# An antibody Fv against a stress-response A/B barrel protein

The target is a stress-response A/B barrel domain-containing protein from leotiomyceta.

Target sequence: MPITRVTMFKIPDPEHQKQVLEKYKSLAKEAMKDGKLYILSLTAGRPHDDPRRKGYTVTAISRFASMEDMQYYDSQCAAHASLKQFVGPLKEDVMTVFFEADVEA

Starting Fv, with heavy chain (HC) and light chain (LC) each numbered sequentially: VH: QVQLQQSGPRLVRPSQTLSLTCAISGDSITNKDSTWNWIRQSPSRGLEWLGYTYAGKFVGNDYAVSVKSRITVNPDTSRNQFTLQLNSVTPEDTALYYCARYHVEGGFDYWGQGTLVTVSS VL: QSALTQPASVSGSPGQSITISCTGTSSDASGSGGVSWYQQHPDKAPKVLLYYNNKRASGVSSRFSGSKSGNTASLTISGLQAEDQADYHCSSDPGEDPPVFGGGTKLTVL

This is the structural model for those sequences.
């Protein structure tokens, strides 16, 4: 079952937001499992300035073929580990959820 | 071969600042896949991560909540070293202090030799 | 107290297998992402054994293996030898959040 993952960061500095997005761009091309690309899709952007964003300023949405691939991304992917290490000192908060789609329209 | 060499005083009086230096050879402090960390060890607390500096594309830091108000970790790229400053020490800061490299493909794979710092009057 | 819980001690005889557990106690425990394991002999700095739950560091014997299920990571040492007598520490791998070390486990080889 495909897994959708949503991660949102509170990153207050706009220059840092841009740098994190560049890291996601590299991640989409470089993340490998057993020498092969495994992330089905990755979209990242900056939420528009709307009060409902609650201070979250960078969003990434990724899709994986299975829970196993999402767990690999989470705990064993060197490309993702490099991004997490980059973001750590820049963010004030992070929220991550992942799910199998219950609704597709 | 990566080596981390520590230096700094071993005795510090209460309320003073503990300062240690870690010199890096065999790698660059600007390595984009590494953070440069301070970890201490005591019988009562075991291993305790204190903080790191990242000095790749930009300089960034993060610190353990327990010491965040008192700690600074600074890189010195010209000397390929990093420092720990821990302000307002008490006897509870007595510990064996290590510097360590964290690498995304190896964990905390290189450690300094350790410096036993005693805080007493 | 550490957010990662390890048994204080374990023991085994030469040739046996032993397992050391490392359990996160809450959602803010560093159980998201991977776990690493470190061996520490007396008067020496820790040495990395495993990272990313089950990846062996360079030069580490295949007698050391790891796994993670839910919020519990495990280090298994097979074919126990006298030199395995040491302290063993688990750690959350750093990610968006900083690493946390477990309380450590003393392994005695009898």
């Amino acid at each position: 079952m495909p897994i959708t993952r949503v991660t949102m960061f509170k990153i207050p500095d706009p220059e840092h937001q841009k740098q994190v997005l560049e890291k996601y761009k590299s991640l989409a091309k470089e993340a490998m499992k057993d020498g092969k690309l495994y992330i089905l899709s990755l979209t990242a952007g900056r939420p528009h300035d709307d009060p409902r964003r609650k201070g979250y300023t960078v969003t990434a949405i990724s899709r994986f073929a299975s829970m196993e691939d999402m767990q690999y991304y989470d705990s064993q992917c060197a490309a993702h580990a490099s991004l997490k290490q980059f973001v750590g000192p820049l963010k004030e908060d992070v929220m991550t959820v992942f799910f199998e789609a219950d609704v597709e329209a | 071969q990566v080596q981390l060499q520590q230096s700094g005083p071993r005795l510090v009086r209460p309320s003073q600042t503990l300062s240690l230096t870690c010199a890096i050879s065999g790698d660059s402090i600007t390595n984009k896949d590494s953070t440069w960390n301070w970890i201490r060890q005591s019988p009562s607390r075991g291993l305790e991560w204190l903080g790191y500096t990242y000095a790749g594309k930009f300089v960034g830091n993060d610190y353990a909540v327990s010491v965040k108000s008192r700690i600074t970790v600074n890189p010195d790229t010209s000397r390929n070293q990093f420092t720990l400053q821990l302000n307002s020490v008490t006897p509870e800061d007595t510990a064996l202090y290590y510097c360590a490299r964290y690498h995304v493909e190896g964990g905390f794979d290189y450690w300094g030799q350790g410096t036993l710092v005693t805080v007493s009057s | 107290q550490s957010a990662l819980t390890q048994p204080a001690s374990v023991s085994g005889s030469p040739g046996q297998s032993i397992t050391i557990s490392c359990t996160g106690t809450s959602s803010d425990a560093s159980g998201s992402g991977g776990v690493s394991w470190y061996q520490q002999h007396p008067d020496k700095a820790p040495k990395v054994l495993l990272y990313y739950n089950n990846k062996r560091a360079s030069g580490v014997s295949s007698r050391f293996s790891g796994s993670k299920s839910g919020n519990t990571a495990s280090l298994t040492i097979s074919g126990l030898q006298a030199e395995d007598q040491a302290d063993y520490h688990c750690s959350s791998d750093p990610g968006e959040d900083p690493p946390v070390f477990g309380g450590g486990t003393k392994l005695t080889v009898l």

All structures and binding changes here are computed predictions, not measurements.

## CDR-L2 and CDR-H1 on the helical surface

LC Y52T is predicted to make the binder far less potent than the baseline, which for now is the starting design. LC Tyr52, in CDR-L2, rests against target Gln76 and Ala81 and forms a backbone hydrogen bond to Gln76. The mutant has no reliable bound pose, perhaps because threonine is too short to cover the surface that the ring covers. The baseline stays.

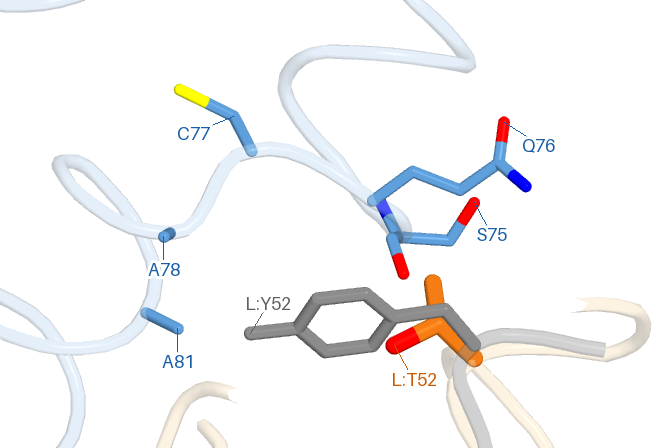
LC Y52T laid onto the baseline pose, with the old side chain gray, the new one orange and target residues, including Gln76 and Ala81, blue. Each close-up shows one of several predicted models, with close polar atoms joined by dashes; the text counts only contacts that most of the models share.

Predicted affinity after HC T35I stands far below that of the baseline. HC Thr35, in CDR-H1, packs against target Gln85, whereas the mutant cannot be placed with confidence. Isoleucine keeps the β-branch but adds bulk and removes the hydroxyl, plausibly a poor exchange beside a polar glutamine. Threonine is retained.

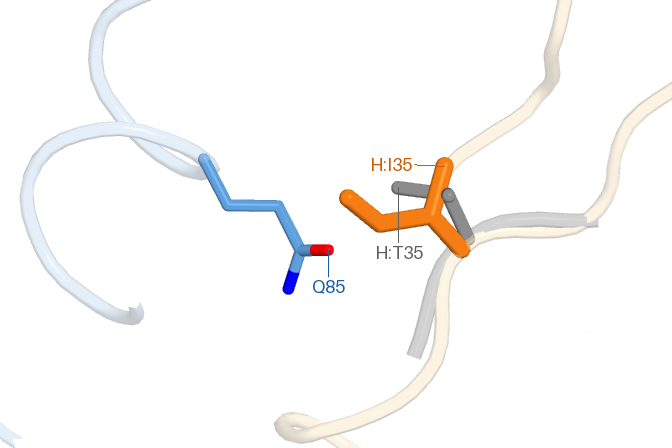
HC T35I laid onto the baseline pose, beside target Gln85.

The LC S32K+G95Q mutant is expected to bind less strongly than the baseline and is set aside. LC Ser32 in CDR-L1 grazes target Asp74, and LC Gly95 in CDR-L3 grazes target Lys84. A lysine near an aspartate looks attractive, but no dependable pose emerges to support a salt bridge. Either enlarged side chain could cause the loss.

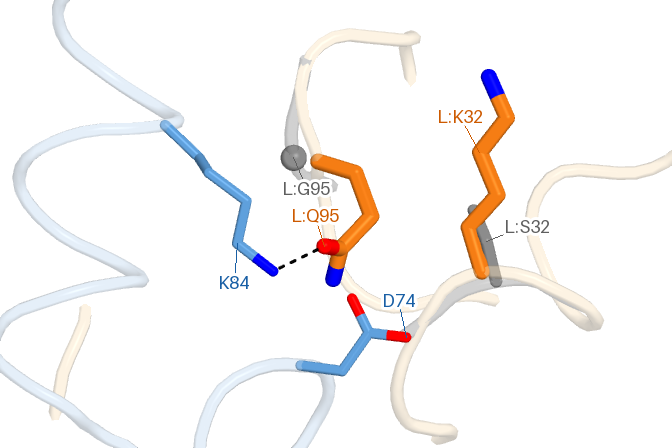
LC S32K+G95Q with target Asp74 and Lys84.

## Around target Lys91 and Gln76

Relative to the baseline, LC D97Q seems to leave modelled complex formation about the same. LC Asp97, in CDR-L3, forms a salt bridge with Lys91 in a target loop, while glutamine makes no lasting contact. The bridge may be worth little, as is common when water competes for both charges. The substitution is not carried forward.

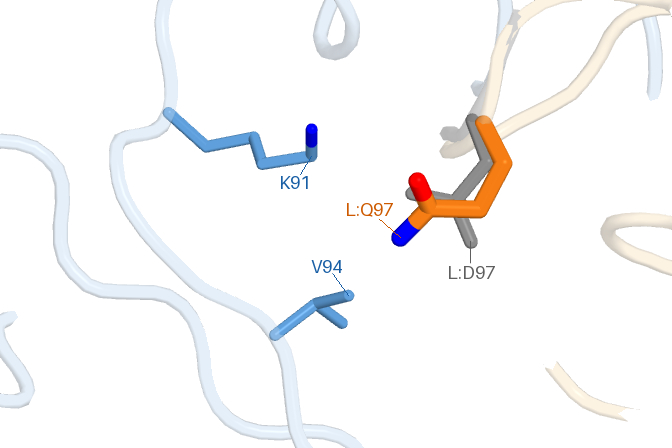
LC D97Q with target Lys91 and Val94.

With LC N53T+D97S, predicted binding appears diminished, and the baseline stays. LC Asn53 in CDR-L2 only brushes target Ser75, and serine at LC 97 removes the charge that pairs with target Lys91. The mutant's pose is uncertain. Since glutamine at LC 97 is tolerated, the missing charge alone is an unlikely explanation, but neither substitution is tested separately.

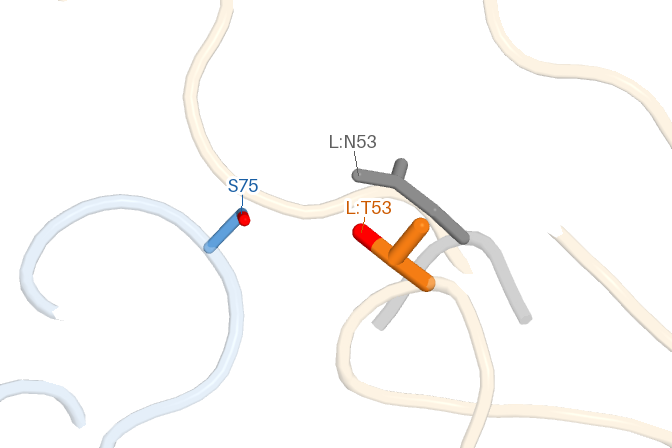
LC N53T beside target Ser75.

LC Y52Q is expected to render the binder much less potent than the baseline, so tyrosine remains. Glutamine is longer than threonine and can form hydrogen bonds, yet it also gives no trustworthy pose. The packing of LC Tyr52 against target Gln76 and Ala81 may depend on a flat, rigid side chain.

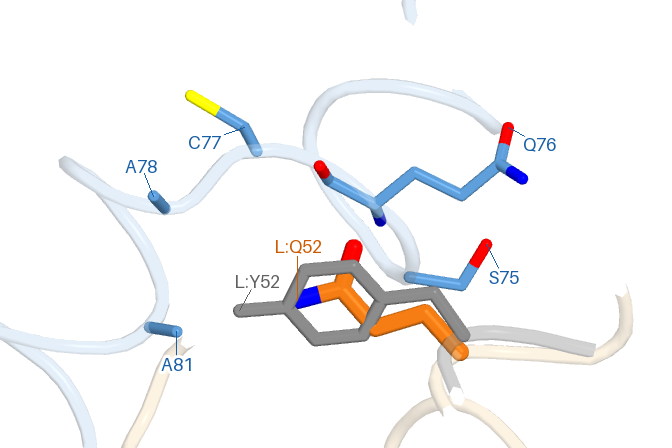
LC Y52Q laid onto the baseline pose, near target Ser75, Gln76 and Ala81.

## The helical stretch from target Lys84 to Leu90

Computed affinity after HC Y52D falls far below that of the baseline, and the mutant is dropped. This tyrosine, in CDR-H2, only skims target Gln85, Gly88 and Pro89, and with aspartate no clear pose is found. Such light contacts do not explain so large a loss. The ring may support the neighbouring binder loops, or a charge may be costly here.

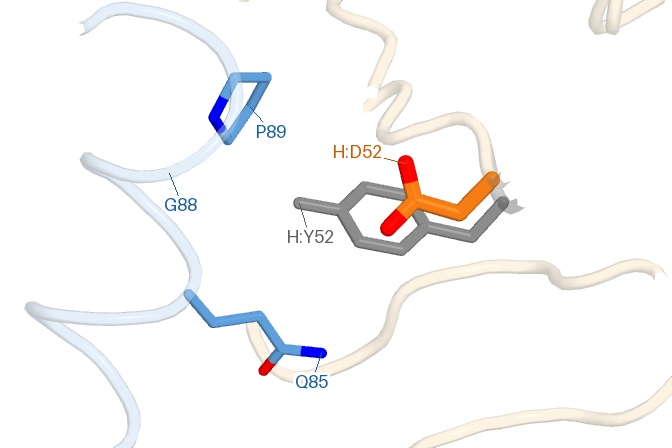
HC Y52D with target Gln85, Gly88 and Pro89.

The LC G95Y+D97E mutant is predicted to bind far less strongly than the baseline and is not kept. Glutamate preserves the charge facing target Lys91, while tyrosine adds a large ring where glycine just reaches target Lys84. The complex cannot be modelled reliably. Both mutants that replace LC Gly95 lose ground, suggesting a need for space or backbone flexibility, although each carries a second substitution.

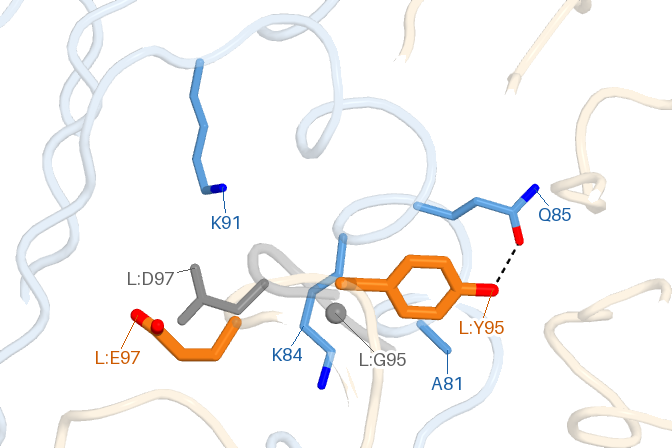
LC G95Y+D97E with target Ala81, Lys84, Gln85 and Lys91.

Relative to the baseline, HC F58V is predicted to favor complex formation. In CDR-H2, valine packs against target Phe86 and Leu90, as phenylalanine does. Nearby, HC Tyr54 gains packing against target Phe86, while HC Asp33 loses its backbone hydrogen bond to target Gln85. A smaller hydrophobic side chain may let the loop settle more comfortably on this nonpolar patch. This mutant becomes the baseline.

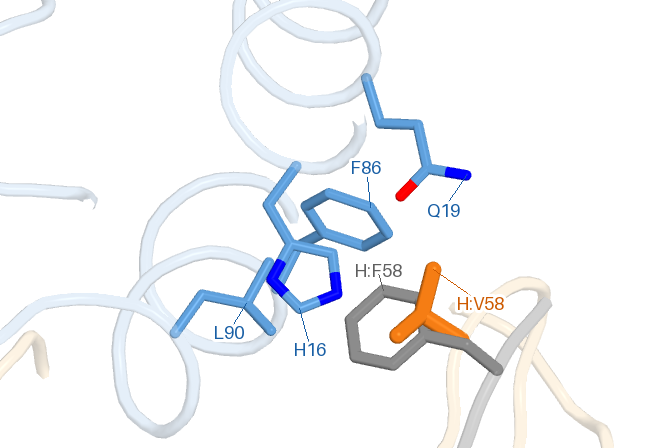
HC F58V with target His16, Gln19, Phe86 and Leu90.

## Polar contacts and the interface rim

In the presence of LC N54L, computed binding appears greatly diminished. LC Asn54, in CDR-L2, hydrogen-bonds to target Gln76. Leucine is similar in size, but its side chain cannot form that bond, and the mutant lacks a convincing pose. The amide therefore seems important, and asparagine stays.

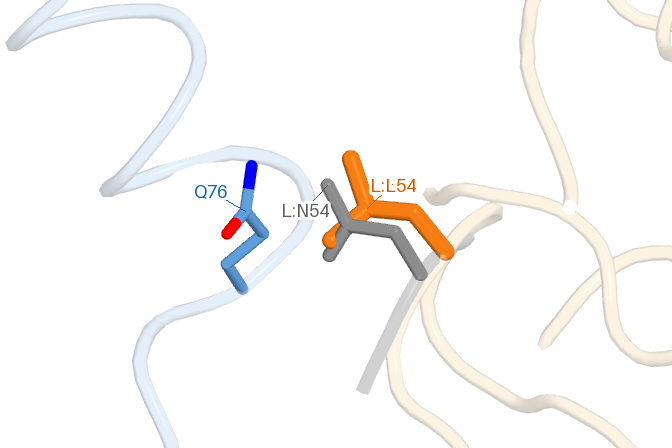
LC N54L beside target Gln76.

HC S34D is expected to leave the binder about as potent as the baseline. Serine and aspartate at this CDR-H1 position both make only glancing contact with target Gln85, which may be why the new charge is tolerated. HC Tyr52 gains packing against target Pro89 without a clear benefit, and the baseline is unchanged.

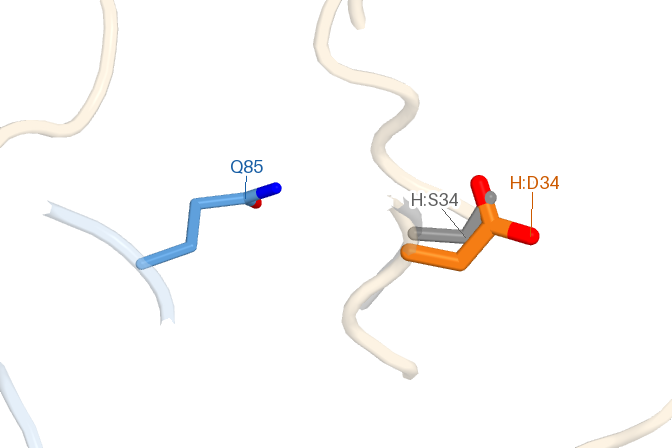
HC S34D beside target Gln85.

Predicted affinity after HC G60E + LC G33R stands far below that of the baseline. HC Gly60 in CDR-H2 lightly touches target Pro89, and LC Gly33 in CDR-L1 skirts target Asp74, Ser75 and Lys84. The mutant has no well-defined pose. Long, charged side chains could crowd the interface or distort either loop, but their effects cannot be separated. Both glycines remain.

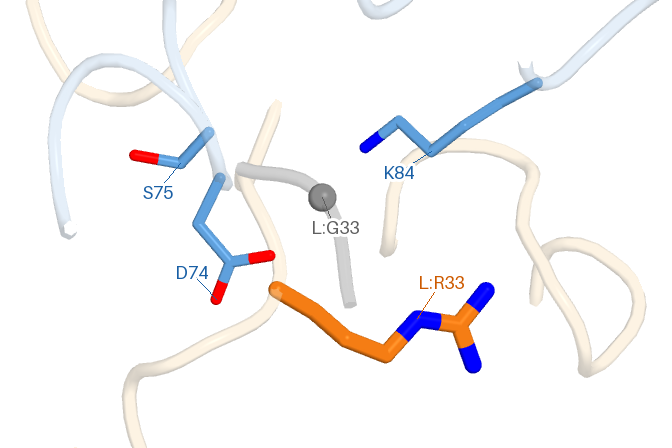
LC G33R laid onto the baseline pose, with target Asp74, Ser75 and Lys84.

LC Y52T is assessed again, now alongside HC Val58, and is predicted to bind far less strongly than the baseline. This time the contacts can be read. Threonine still packs against target Gln76 but loses the backbone hydrogen bond that tyrosine makes to it. LC Lys55 gains a hydrogen bond to the backbone of target Gln76, apparently too little to compensate. The baseline stays.

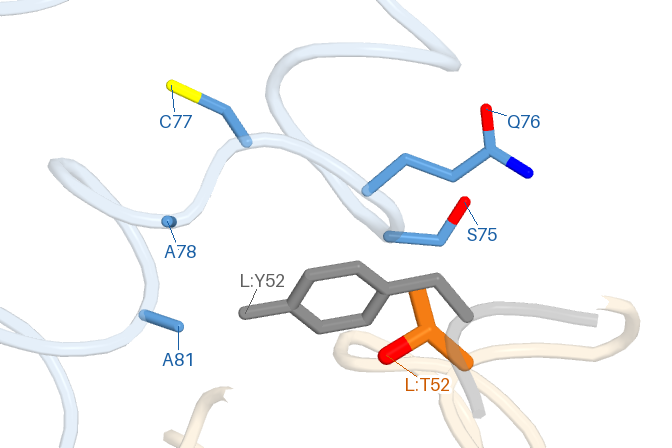
LC Y52T with target Ser75, Gln76, Cys77, Ala78 and Ala81.

## CDR-L3 at the target strands, and CDR-H2 at Phe86

Relative to the baseline, HC T35Q + LC E96R seems to strongly disfavor modelled complex formation, and it is discarded. HC Thr35 lies against target Gln85, while LC Glu96 in CDR-L3 packs against target Lys84 and Val94 and makes a backbone hydrogen bond to Lys91. No secure pose is found for the mutant. The target lysines might repel arginine, but HC 35 is already sensitive to isoleucine, so either substitution could be responsible.

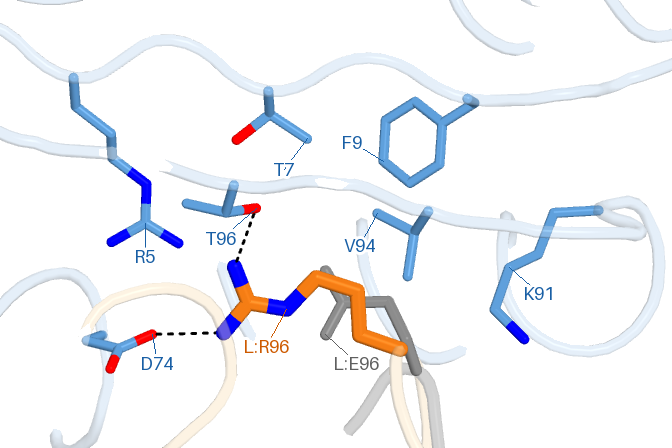
LC E96R with target residues including Arg5, Phe9, Lys91 and Val94.

With HC K57V, predicted binding appears essentially unaffected. In CDR-H2, valine packs against target Phe86, which lysine scarcely reaches, and HC Lys32 no longer sits close to the like charge of target Lys23. Both changes look helpful, but a tidier set of contacts need not mean a better design. The substitution is not adopted.

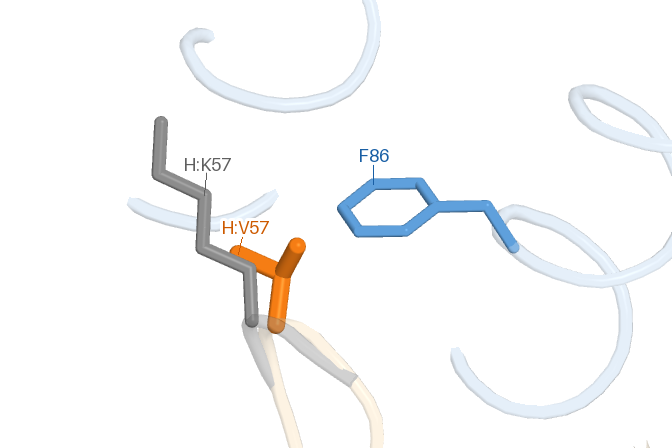
HC K57V beside target Phe86.

LC E96Y is predicted to make the binder more potent than the baseline. Tyrosine keeps the packing against target Lys84 and Val94 and the backbone hydrogen bond to Lys91. It also reaches target Phe9 on a strand and Leu83 and Val87 on a helix. Despite the nearby lysines, this site is largely hydrophobic, so an aromatic ring probably suits it better than a carboxylate. The baseline now carries HC F58V + LC E96Y.

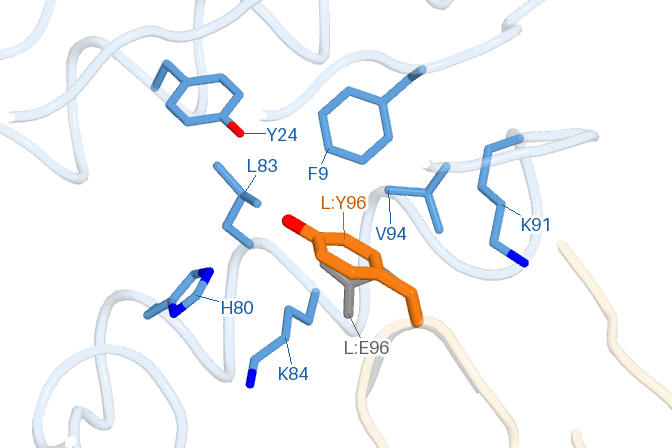
LC E96Y with target residues including Phe9, Leu83, Lys84, Lys91 and Val94.

## CDR-H2 and CDR-L2 together

Computed affinity after HC V58F + LC N53D stands far below that of the baseline. The restored phenylalanine packs against target Gln19 and Phe86, where valine meets Phe86 and Leu90. Aspartate at LC 53 stays peripheral, brushing target Gln76 as well as Ser75.

Elsewhere, HC Asp33 loses its hydrogen bond to target Ser82, and HC Thr35 loses its packing against target Gln85. New packing of HC Tyr102 against target Gln85 and LC Ser32 against target Asp74 apparently does not make up for this. The pattern suggests a shift of the Fv that cannot be assigned to one substitution, and neither is kept.

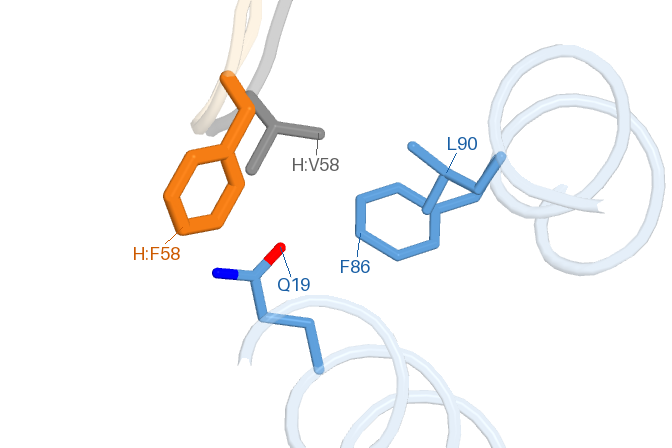
HC V58F with target Gln19, Phe86 and Leu90.

The HC K57G + LC Y52H mutant is expected to bind more strongly than the baseline, and it replaces it. Like tyrosine in this background, histidine packs against target Ser75 and Gln76 and makes a backbone hydrogen bond to Gln76. It adds a hydrogen bond to that glutamine's own backbone, as does LC Lys55. Histidine thus offers a flat ring with polar nitrogens, which may explain why it is accepted where threonine and glutamine are not.

In CDR-H2, HC Lys57 has no persistent contact, whereas glycine grazes target Phe86. Neighbouring HC Val58 exchanges its contact with target Phe86 for one with His16. Because both loops change, the gain belongs to the pair.

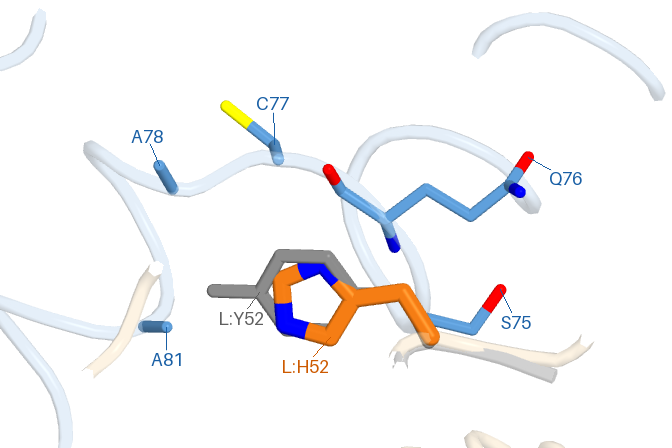
LC Y52H with target Ser75, Gln76, Cus77, Ala78 and Ala81.

## The whole interface

The best design carries HC K57G+F58V and LC Y52H+E96Y, and it is predicted to bind far more strongly than the starting Fv.

Final sequence: VH: QVQLQQSGPRLVRPSQTLSLTCAISGDSITNKDSTWNWIRQSPSRGLEWLGYTYAGGVVGNDYAVSVKSRITVNPDTSRNQFTLQLNSVTPEDTALYYCARYHVEGGFDYWGQGTLVTVSS VL: QSALTQPASVSGSPGQSITISCTGTSSDASGSGGVSWYQQHPDKAPKVLLYHNNKRASGVSSRFSGSKSGNTASLTISGLQAEDQADYHCSSDPGYDPPVFGGGTKLTVL

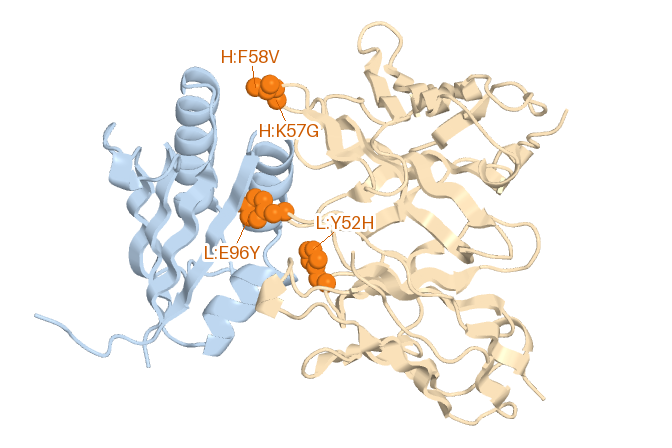
The whole final complex, with the target pale blue, the binder pale orange and the side chains that differ from the start as orange spheres.

The predictions favor a binder that combines polar contacts along the target's helical surface with packing at two hydrophobic sites. Around target Gln76, they favor a ring at LC 52, either tyrosine or histidine (tested only with HC Gly57), and a hydrogen-bonding asparagine at LC 54, joined by LC Lys55. Around target Ser82 and Gln85, HC Asp33 and the backbone of HC Ser34 supply hydrogen bonds, and small, polar HC Thr35 supplies packing. HC Val104 and Glu105 in CDR-H3 also cover the target between Ala78 and Gln85, although no mutant tests them.

At the hydrophobic sites, the predictions favor tyrosine at LC 96 against target Phe9, Val87 and Val94. They also favor compact valine at HC 58 against target His16 and Leu90, with HC Tyr54 covering target Phe86. The salt bridge from LC 97 appears dispensable.

The predictions argue against threonine or glutamine at LC 52, leucine at LC 54, isoleucine at HC 35 and aspartate in place of HC Tyr52. Large side chains in place of LC Gly33, LC Gly95 or HC Gly60 also look risky, though that evidence comes only from paired substitutions.